The target was the thiamine biosynthesis protein ThiS from Candidatus Hadarchaeia.

Target sequence: MADIKVTVKQAGKKNKREIRLDPHTTIADLLRKLGYSRETVVVRRNEKIVAEEERISDGDLIEILTIVTGG

Starting antibody Fv, with heavy and light chains each numbered sequentially: VH: EVQLVQSGAEVKKPGSSVKVSCKASGGTDRNYLISWVRQAPGQGLEWMGVIIPGRGPPNYAQKFQGRVTITADESTSTAYMELSSLRSEDTAVYYCARIGLTYESLHAEYWGQGTLVTVSS VL: NFMLTQPHSVSESPGKTVTISCTRSSGSIDDTWVQWYQQRPGSAPTTVIYEDSKRPSGVPDRFSGSIDSSSNSASLTISGLKTEDEADYYCQSNDPNVIILVFGGGTKLTVL

All structures and effects described here were computed, and none was confirmed by experiment.

## Mutant 1: light position 33

Replacing W with V at light position 33 was predicted to weaken binding greatly relative to the starting design, which remained the reference. Light W33 had rested against target G12 and K14, whereas the valine mutant could not be placed reliably on the target. A small branched side chain probably could not cover the surface that a flat indole ring had covered.

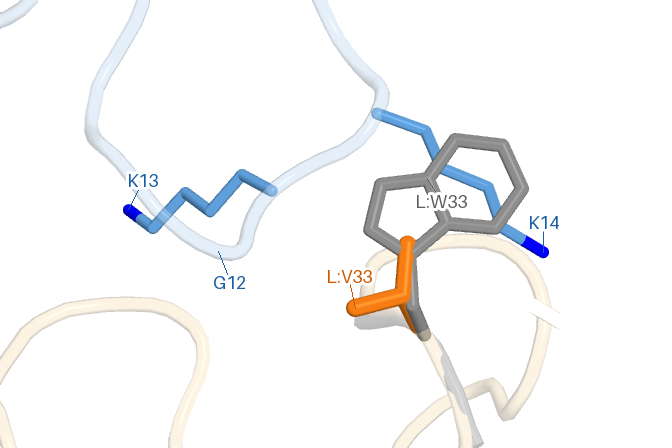
W to V at light position 33, with the old side chain in gray, the new one in orange, and target G12, K13 and K14 in blue. Only one of the repeated predictions is pictured each time, with dashes for its possible hydrogen bonds; some don't hold up in repeat predictions, and the text doesn't count them.

## Mutant 2: heavy position 57

P to M at heavy position 57 was expected to enhance affinity substantially, and this mutant became the reference. The proline, in CDR-H2, had only grazed target I67 and T69, while methionine packed against target V42 and I67. Its longer, flexible, nonpolar side chain seemed well suited to reaching this hydrophobic patch. Elsewhere, heavy E104 gained a salt bridge with target K16, and light W33 lost its packing on target G12.

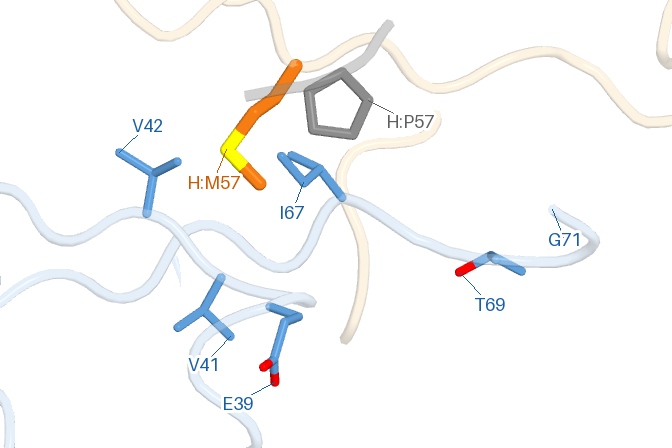
P to M at heavy position 57, with target residues including V42, I67 and T69.

## Mutant 3: light positions 30 and 52

Together, D to R at light position 30 and D to F at light position 52 were predicted to be severely damaging, and neither was kept. Light D52 in CDR-L2 had formed a salt bridge with target K14, and light D30 in CDR-L1 had brushed the same lysine. No dependable binding arrangement emerged for the mutant. Removing negative charges and adding a positive one beside a lysine was plausibly unfavorable, although the replacements could not be judged separately.

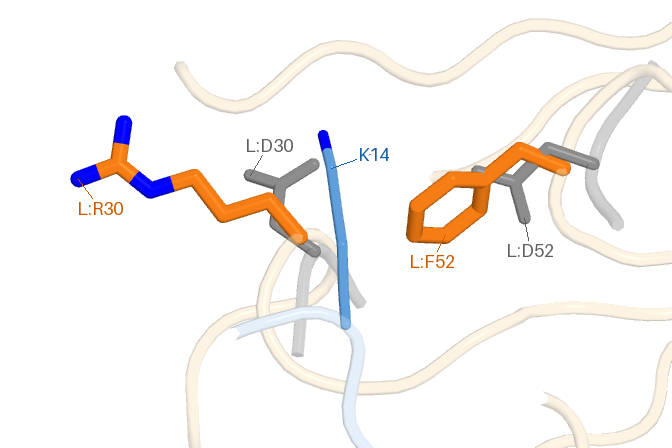
D to R at light position 30 and D to F at light position 52, with target K14.

## Mutant 4: heavy position 106 and light position 32

The mutant combining L to V at heavy position 106 with T to Q at light position 32 was expected to be a much weaker binder and was dropped. In CDR-H3, heavy L106 had packed on target G12, and the shorter valine met A11 instead. Light T32 had skimmed target G12 through K14, while glutamine settled against K13.

Among other shifts, heavy M57 lost its contact with target V42, and light N94 lost its hydrogen bond to the G12 backbone. New backbone hydrogen bonds from heavy E104 and light W33 to target G12 apparently did not compensate. Either replacement could have been responsible.

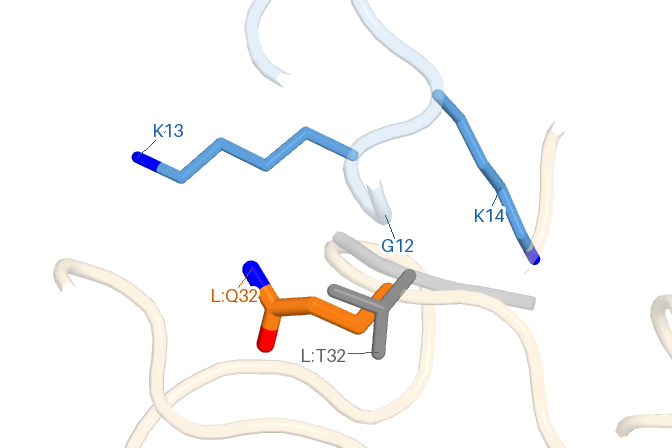
T to Q at light position 32, with target G12, K13 and K14.

## Mutant 5: heavy position 33 and light position 99

L to Y at heavy position 33, paired with I to M at light position 99, was predicted to weaken binding sharply, so the reference stood. The tyrosine in CDR-H1 packed on target L65, as leucine had. In CDR-L3, methionine preserved the backbone hydrogen bond with target T66 and the contact with I67, but lost isoleucine's contact with L65.

Heavy M57 also left target V42, and the salt bridge from heavy E104 to target K16 disappeared. The hydrophobic surface around L65 seemed sensitive to side-chain shape, though neither replacement was tested alone.

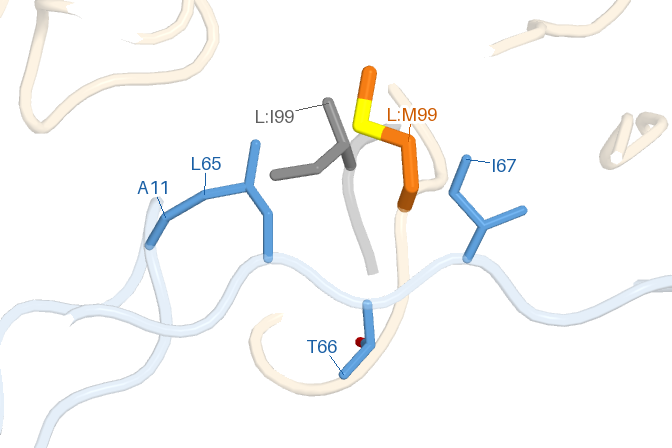
I to M at light position 99, with target A11, L65, T66 and I67.

## Mutant 6: heavy positions 31 and 102

N to E at heavy position 31 and T to K at heavy position 102 were jointly predicted to be advantageous, and both entered the reference. Heavy N31 in CDR-H1 had packed on target K48 and hydrogen-bonded to the I49 backbone. Glutamate retained those contacts, added packing on I49 and formed a salt bridge with target R44. Heavy T102 had made only marginal contact with R44, and the lysine found no consistent partner.

Farther away, heavy E104 gained a salt bridge with target K9, and light W33 regained target G12. Pairing an acid with R44 offered a reasonable explanation, but a contribution from the lysine could not be excluded.

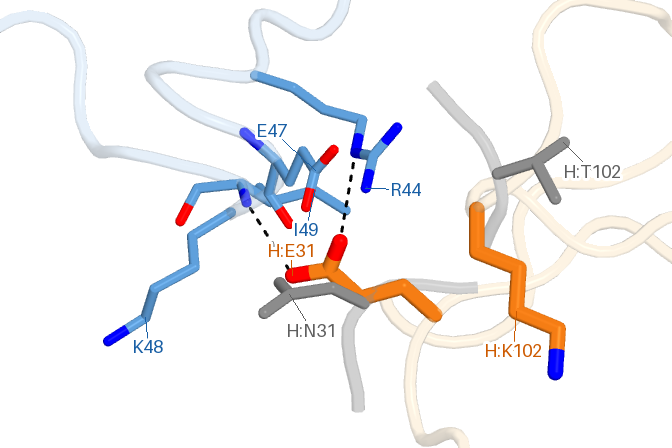
N to E at heavy position 31 and T to K at heavy position 102, with target R44, E47, K48 and I49.

## Mutant 7: light position 56

P to A at light position 56 was predicted to be tolerated, with no benefit, and was not retained. Neither residue at this framework site made lasting contact with the target, which probably explained the indifference. Some contacts shifted elsewhere, including lost packing on target V68, without an evident net cost.

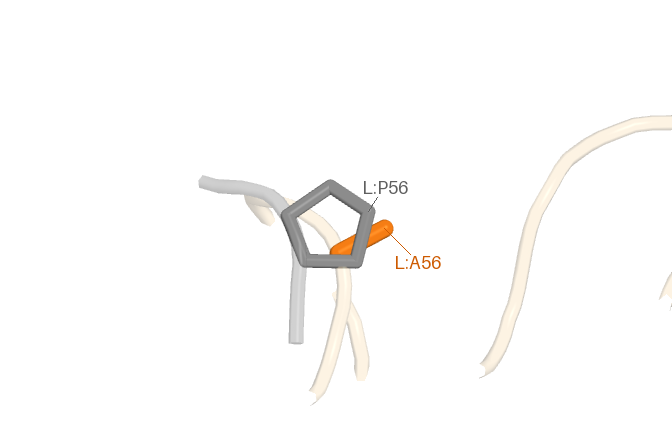
P to A at light position 56, with no target residue near enough to be drawn.

## Mutant 8: heavy position 59 and light position 52

Combining N to W at heavy position 59 with D to Q at light position 52 was expected to reduce affinity greatly, and the pair was discarded. Heavy N59 in CDR-H2 had lain against target V68, and light D52 had paired with target K14. The mutant's modelled complex was too uncertain for its contacts to be read. Crowding by tryptophan, loss of the charge pair, or both could have contributed.

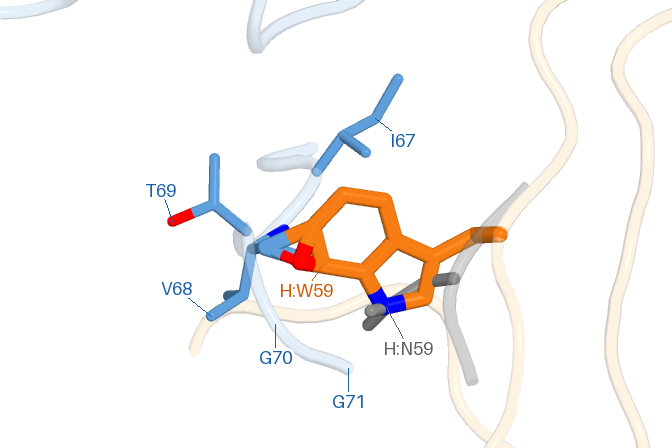
N to W at heavy position 59, with target I67 through G71.

## Mutant 9: heavy position 104

E to Y at heavy position 104 was predicted to be highly damaging, so glutamate stayed. This CDR-H3 residue had formed salt bridges with target K9 and K16. Tyrosine instead packed on K9 and made a backbone hydrogen bond with target G12. A neutral ring can lie along a lysine's hydrocarbon stem but cannot balance its charge, and the result suggested that charge mattered more here.

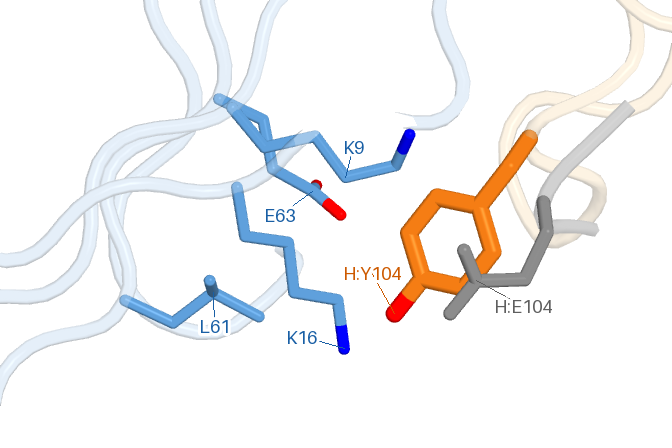
E to Y at heavy position 104, with target K9, K16, L61 and E63.

## Mutant 10: light position 52

On its own, D to Q at light position 52 was predicted to weaken binding drastically and was rejected. Aspartate had supplied the salt bridge to target K14, and with glutamine the antibody had no well-defined placement. Glutamine is polar but neutral and longer, so polarity alone appeared insufficient. Losing light D52 could also have accounted for mutants 3 and 8, leaving the effects of their other replacements unknown.

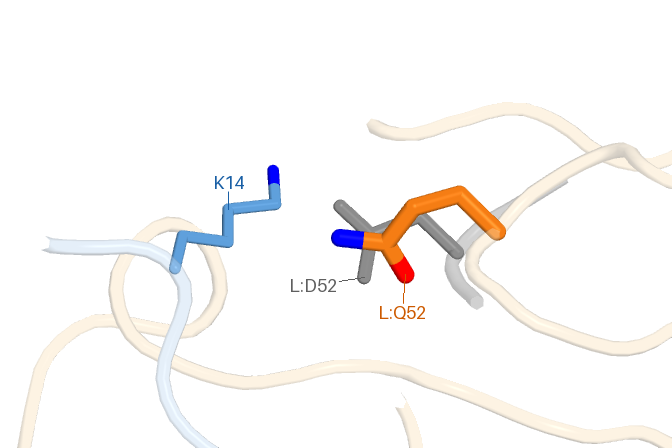
D to Q at light position 52, with target K14.

## Mutant 11: heavy position 52 and light position 94

With I to L at heavy position 52 and N to H at light position 94, the antibody was expected to be a far weaker binder, and the reference was unchanged. Leucine in CDR-H2 contacted target V42 and I67, just as isoleucine had. Light N94 in CDR-L3 had packed on target G12 and hydrogen-bonded to its backbone, whereas histidine made no stable contact.

That loss was the more visible explanation, since a bulkier ring might not reproduce a small amide's geometry. However, contacts with target K48, V68 and G70 were also lost, and leucine's different branching could have played a part.

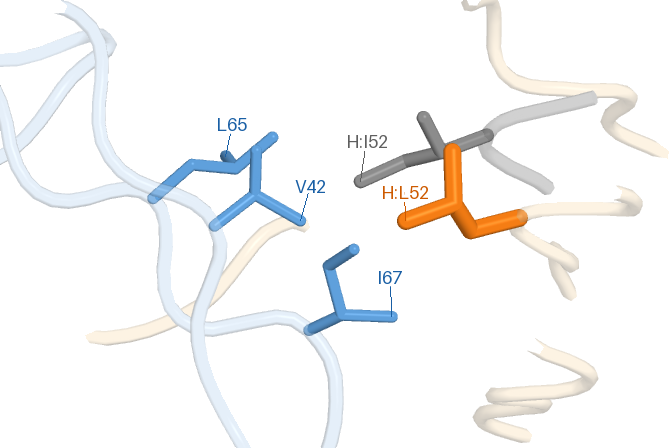
I to L at heavy position 52, with target V42, L65 and I67.

## Mutant 12: light position 31

D to G at light position 31 was expected to leave affinity essentially unchanged and was not carried forward. This CDR-L1 residue bonded to target K14 from backbone to backbone, an interaction that glycine preserved. Neighboring light D30 also picked up a salt bridge with K14, perhaps offsetting the removed charge.

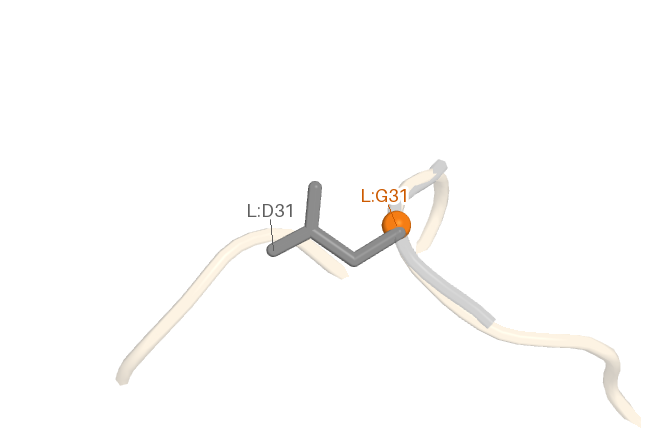
D to G at light position 31, with no target residue drawn.

## Mutant 13: light position 97

The replacement of N with H at light position 97 was predicted to be neutral, and the reference kept asparagine. The backbone hydrogen bond from this CDR-L3 position to target Q10 persisted, and another to T66 appeared. Because these contacts involved the backbone, side-chain identity probably mattered little.

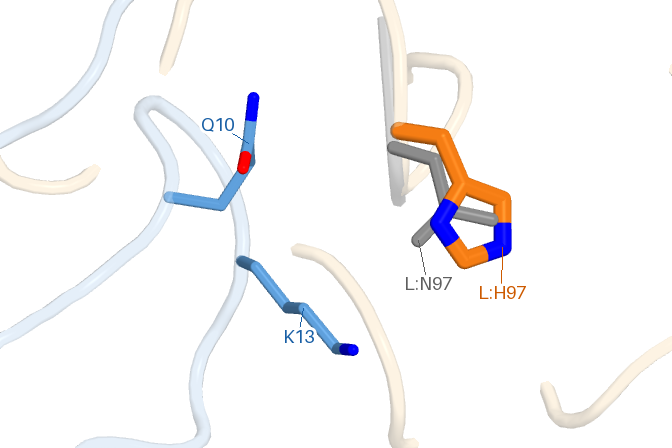
N to H at light position 97, with target Q10 and K13.

## Mutant 14: heavy position 54

G to I at heavy position 54 was predicted to strengthen binding and was added to the reference. Glycine in CDR-H2 had no regular target contact, and isoleucine only just reached target I49. A little extra hydrophobic cover or a less flexible loop might have helped, but so light a contact did not fully explain the gain.

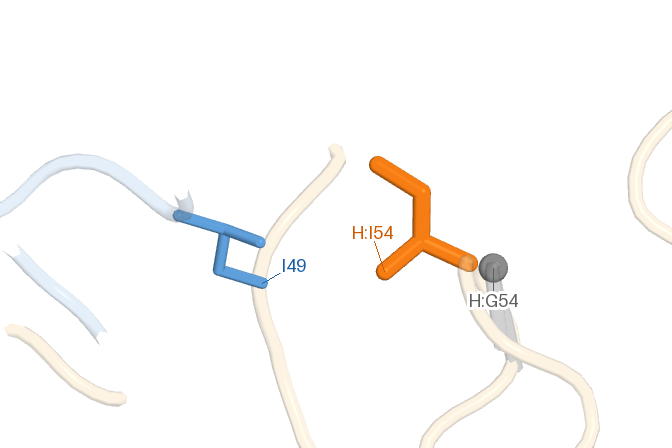
G to I at heavy position 54, with target I49.

## Mutant 15: heavy position 30

R to K at heavy position 30 was predicted to be tolerated without advantage, so arginine remained. Neither side chain engaged the target consistently from this CDR-H1 site. Exchanging one positive residue for another presumably left the interface undisturbed.

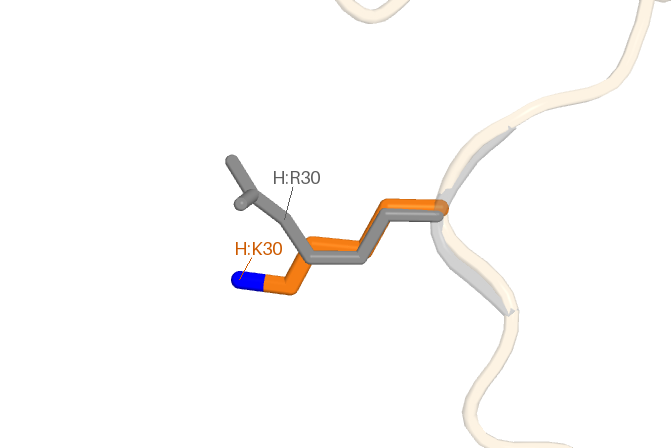
R to K at heavy position 30, with no target residue close enough to show.

## Mutant 16: heavy position 58

The mutant carrying P to Y at heavy position 58 was expected to bind about as well as the reference and did not replace it. Proline in CDR-H2 had lightly touched target I67 and V68. Tyrosine packed on target G70, while heavy M57 added contact with target V41. G70 lay near the target's C-terminus, where mobility might have limited the value of extra packing.

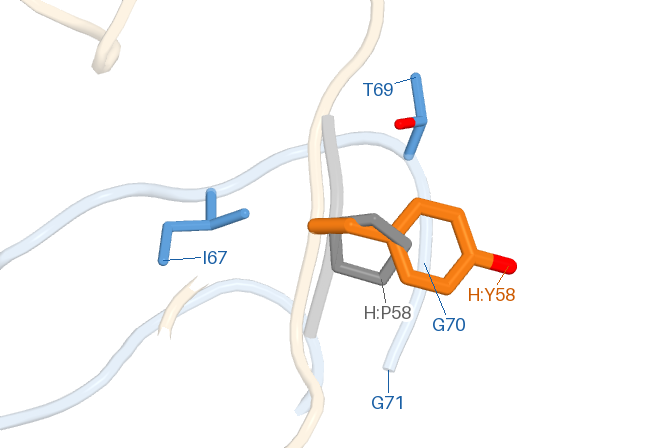
P to Y at heavy position 58, with target I67, T69, G70 and G71.

## Mutant 17: light position 30

D to Q at light position 30 was predicted to have little effect on binding and was not adopted. Aspartate had made glancing contact with target K14; in the mutant, light Q30 and T32 formed backbone hydrogen bonds to that lysine. The same replacement had been predicted to be very damaging at light position 52, suggesting that an acid paired with K14 mattered much more than one merely nearby.

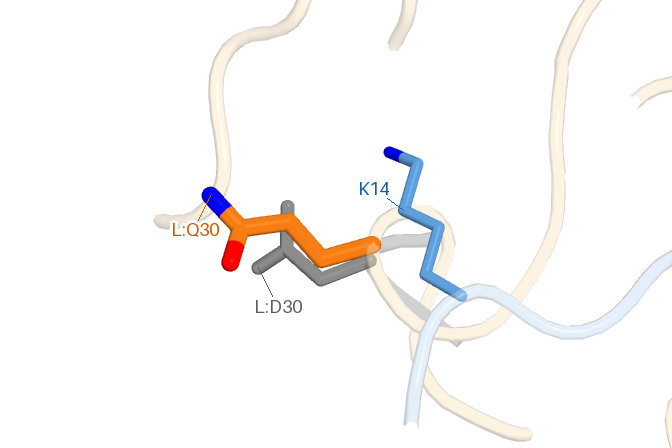
D to Q at light position 30, with target K14.

## The final design and the target's preferences

Mutant 14 was the best design overall and was expected to be a much stronger binder than the starting antibody. Its replacements all lay in the heavy chain: N to E at position 31, G to I at position 54, P to M at position 57 and T to K at position 102. Its interface was predicted with confidence.

Final sequence: VH: EVQLVQSGAEVKKPGSSVKVSCKASGGTDREYLISWVRQAPGQGLEWMGVIIPIRGMPNYAQKFQGRVTITADESTSTAYMELSSLRSEDTAVYYCARIGLKYESLHAEYWGQGTLVTVSS VL: NFMLTQPHSVSESPGKTVTISCTRSSGSIDDTWVQWYQQRPGSAPTTVIYEDSKRPSGVPDRFSGSIDSSSNSASLTISGLKTEDEADYYCQSNDPNVIILVFGGGTKLTVL

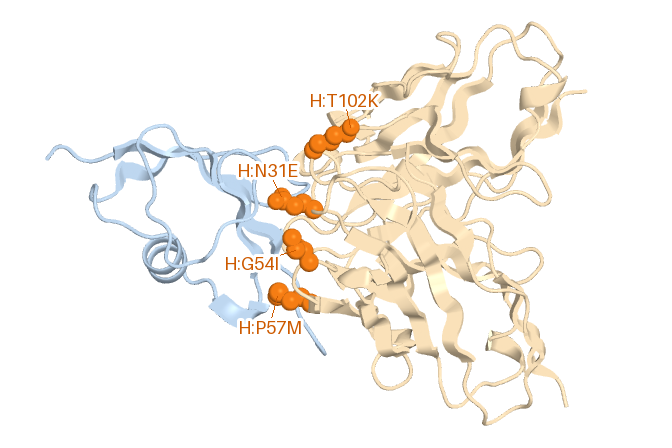
The whole final complex, with the target in pale blue, the antibody in pale orange and the side chains differing from the start as orange spheres.

The predictions favored acidic side chains paired directly with the target's basic residues: light D52 with K14, heavy E104 with K9 and K16, and heavy E31 with R44. Single replacements supported the first two, while E31 was assessed only alongside heavy K102.

They also favored well-fitted nonpolar side chains over target V42, L65 and I67. Methionine at heavy position 57 gave the clearest gain, and heavy I52, heavy L101 and light I99 shared that surface. Near target I49, isoleucine was preferred to glycine at heavy position 54. The target loop from G12 to K14 appeared to need the broad ring of light W33, with less direct evidence for the small amide of light N94 and for heavy L106.

Light positions 30, 31, 56 and 97 and heavy positions 30 and 58 each accepted a replacement with little predicted effect. The changes to avoid, according to the predictions, were neutralizing light D52 or heavy E104, shrinking light W33 and, on the evidence of paired replacements only, reshaping the residues fitted around target G12 and L65.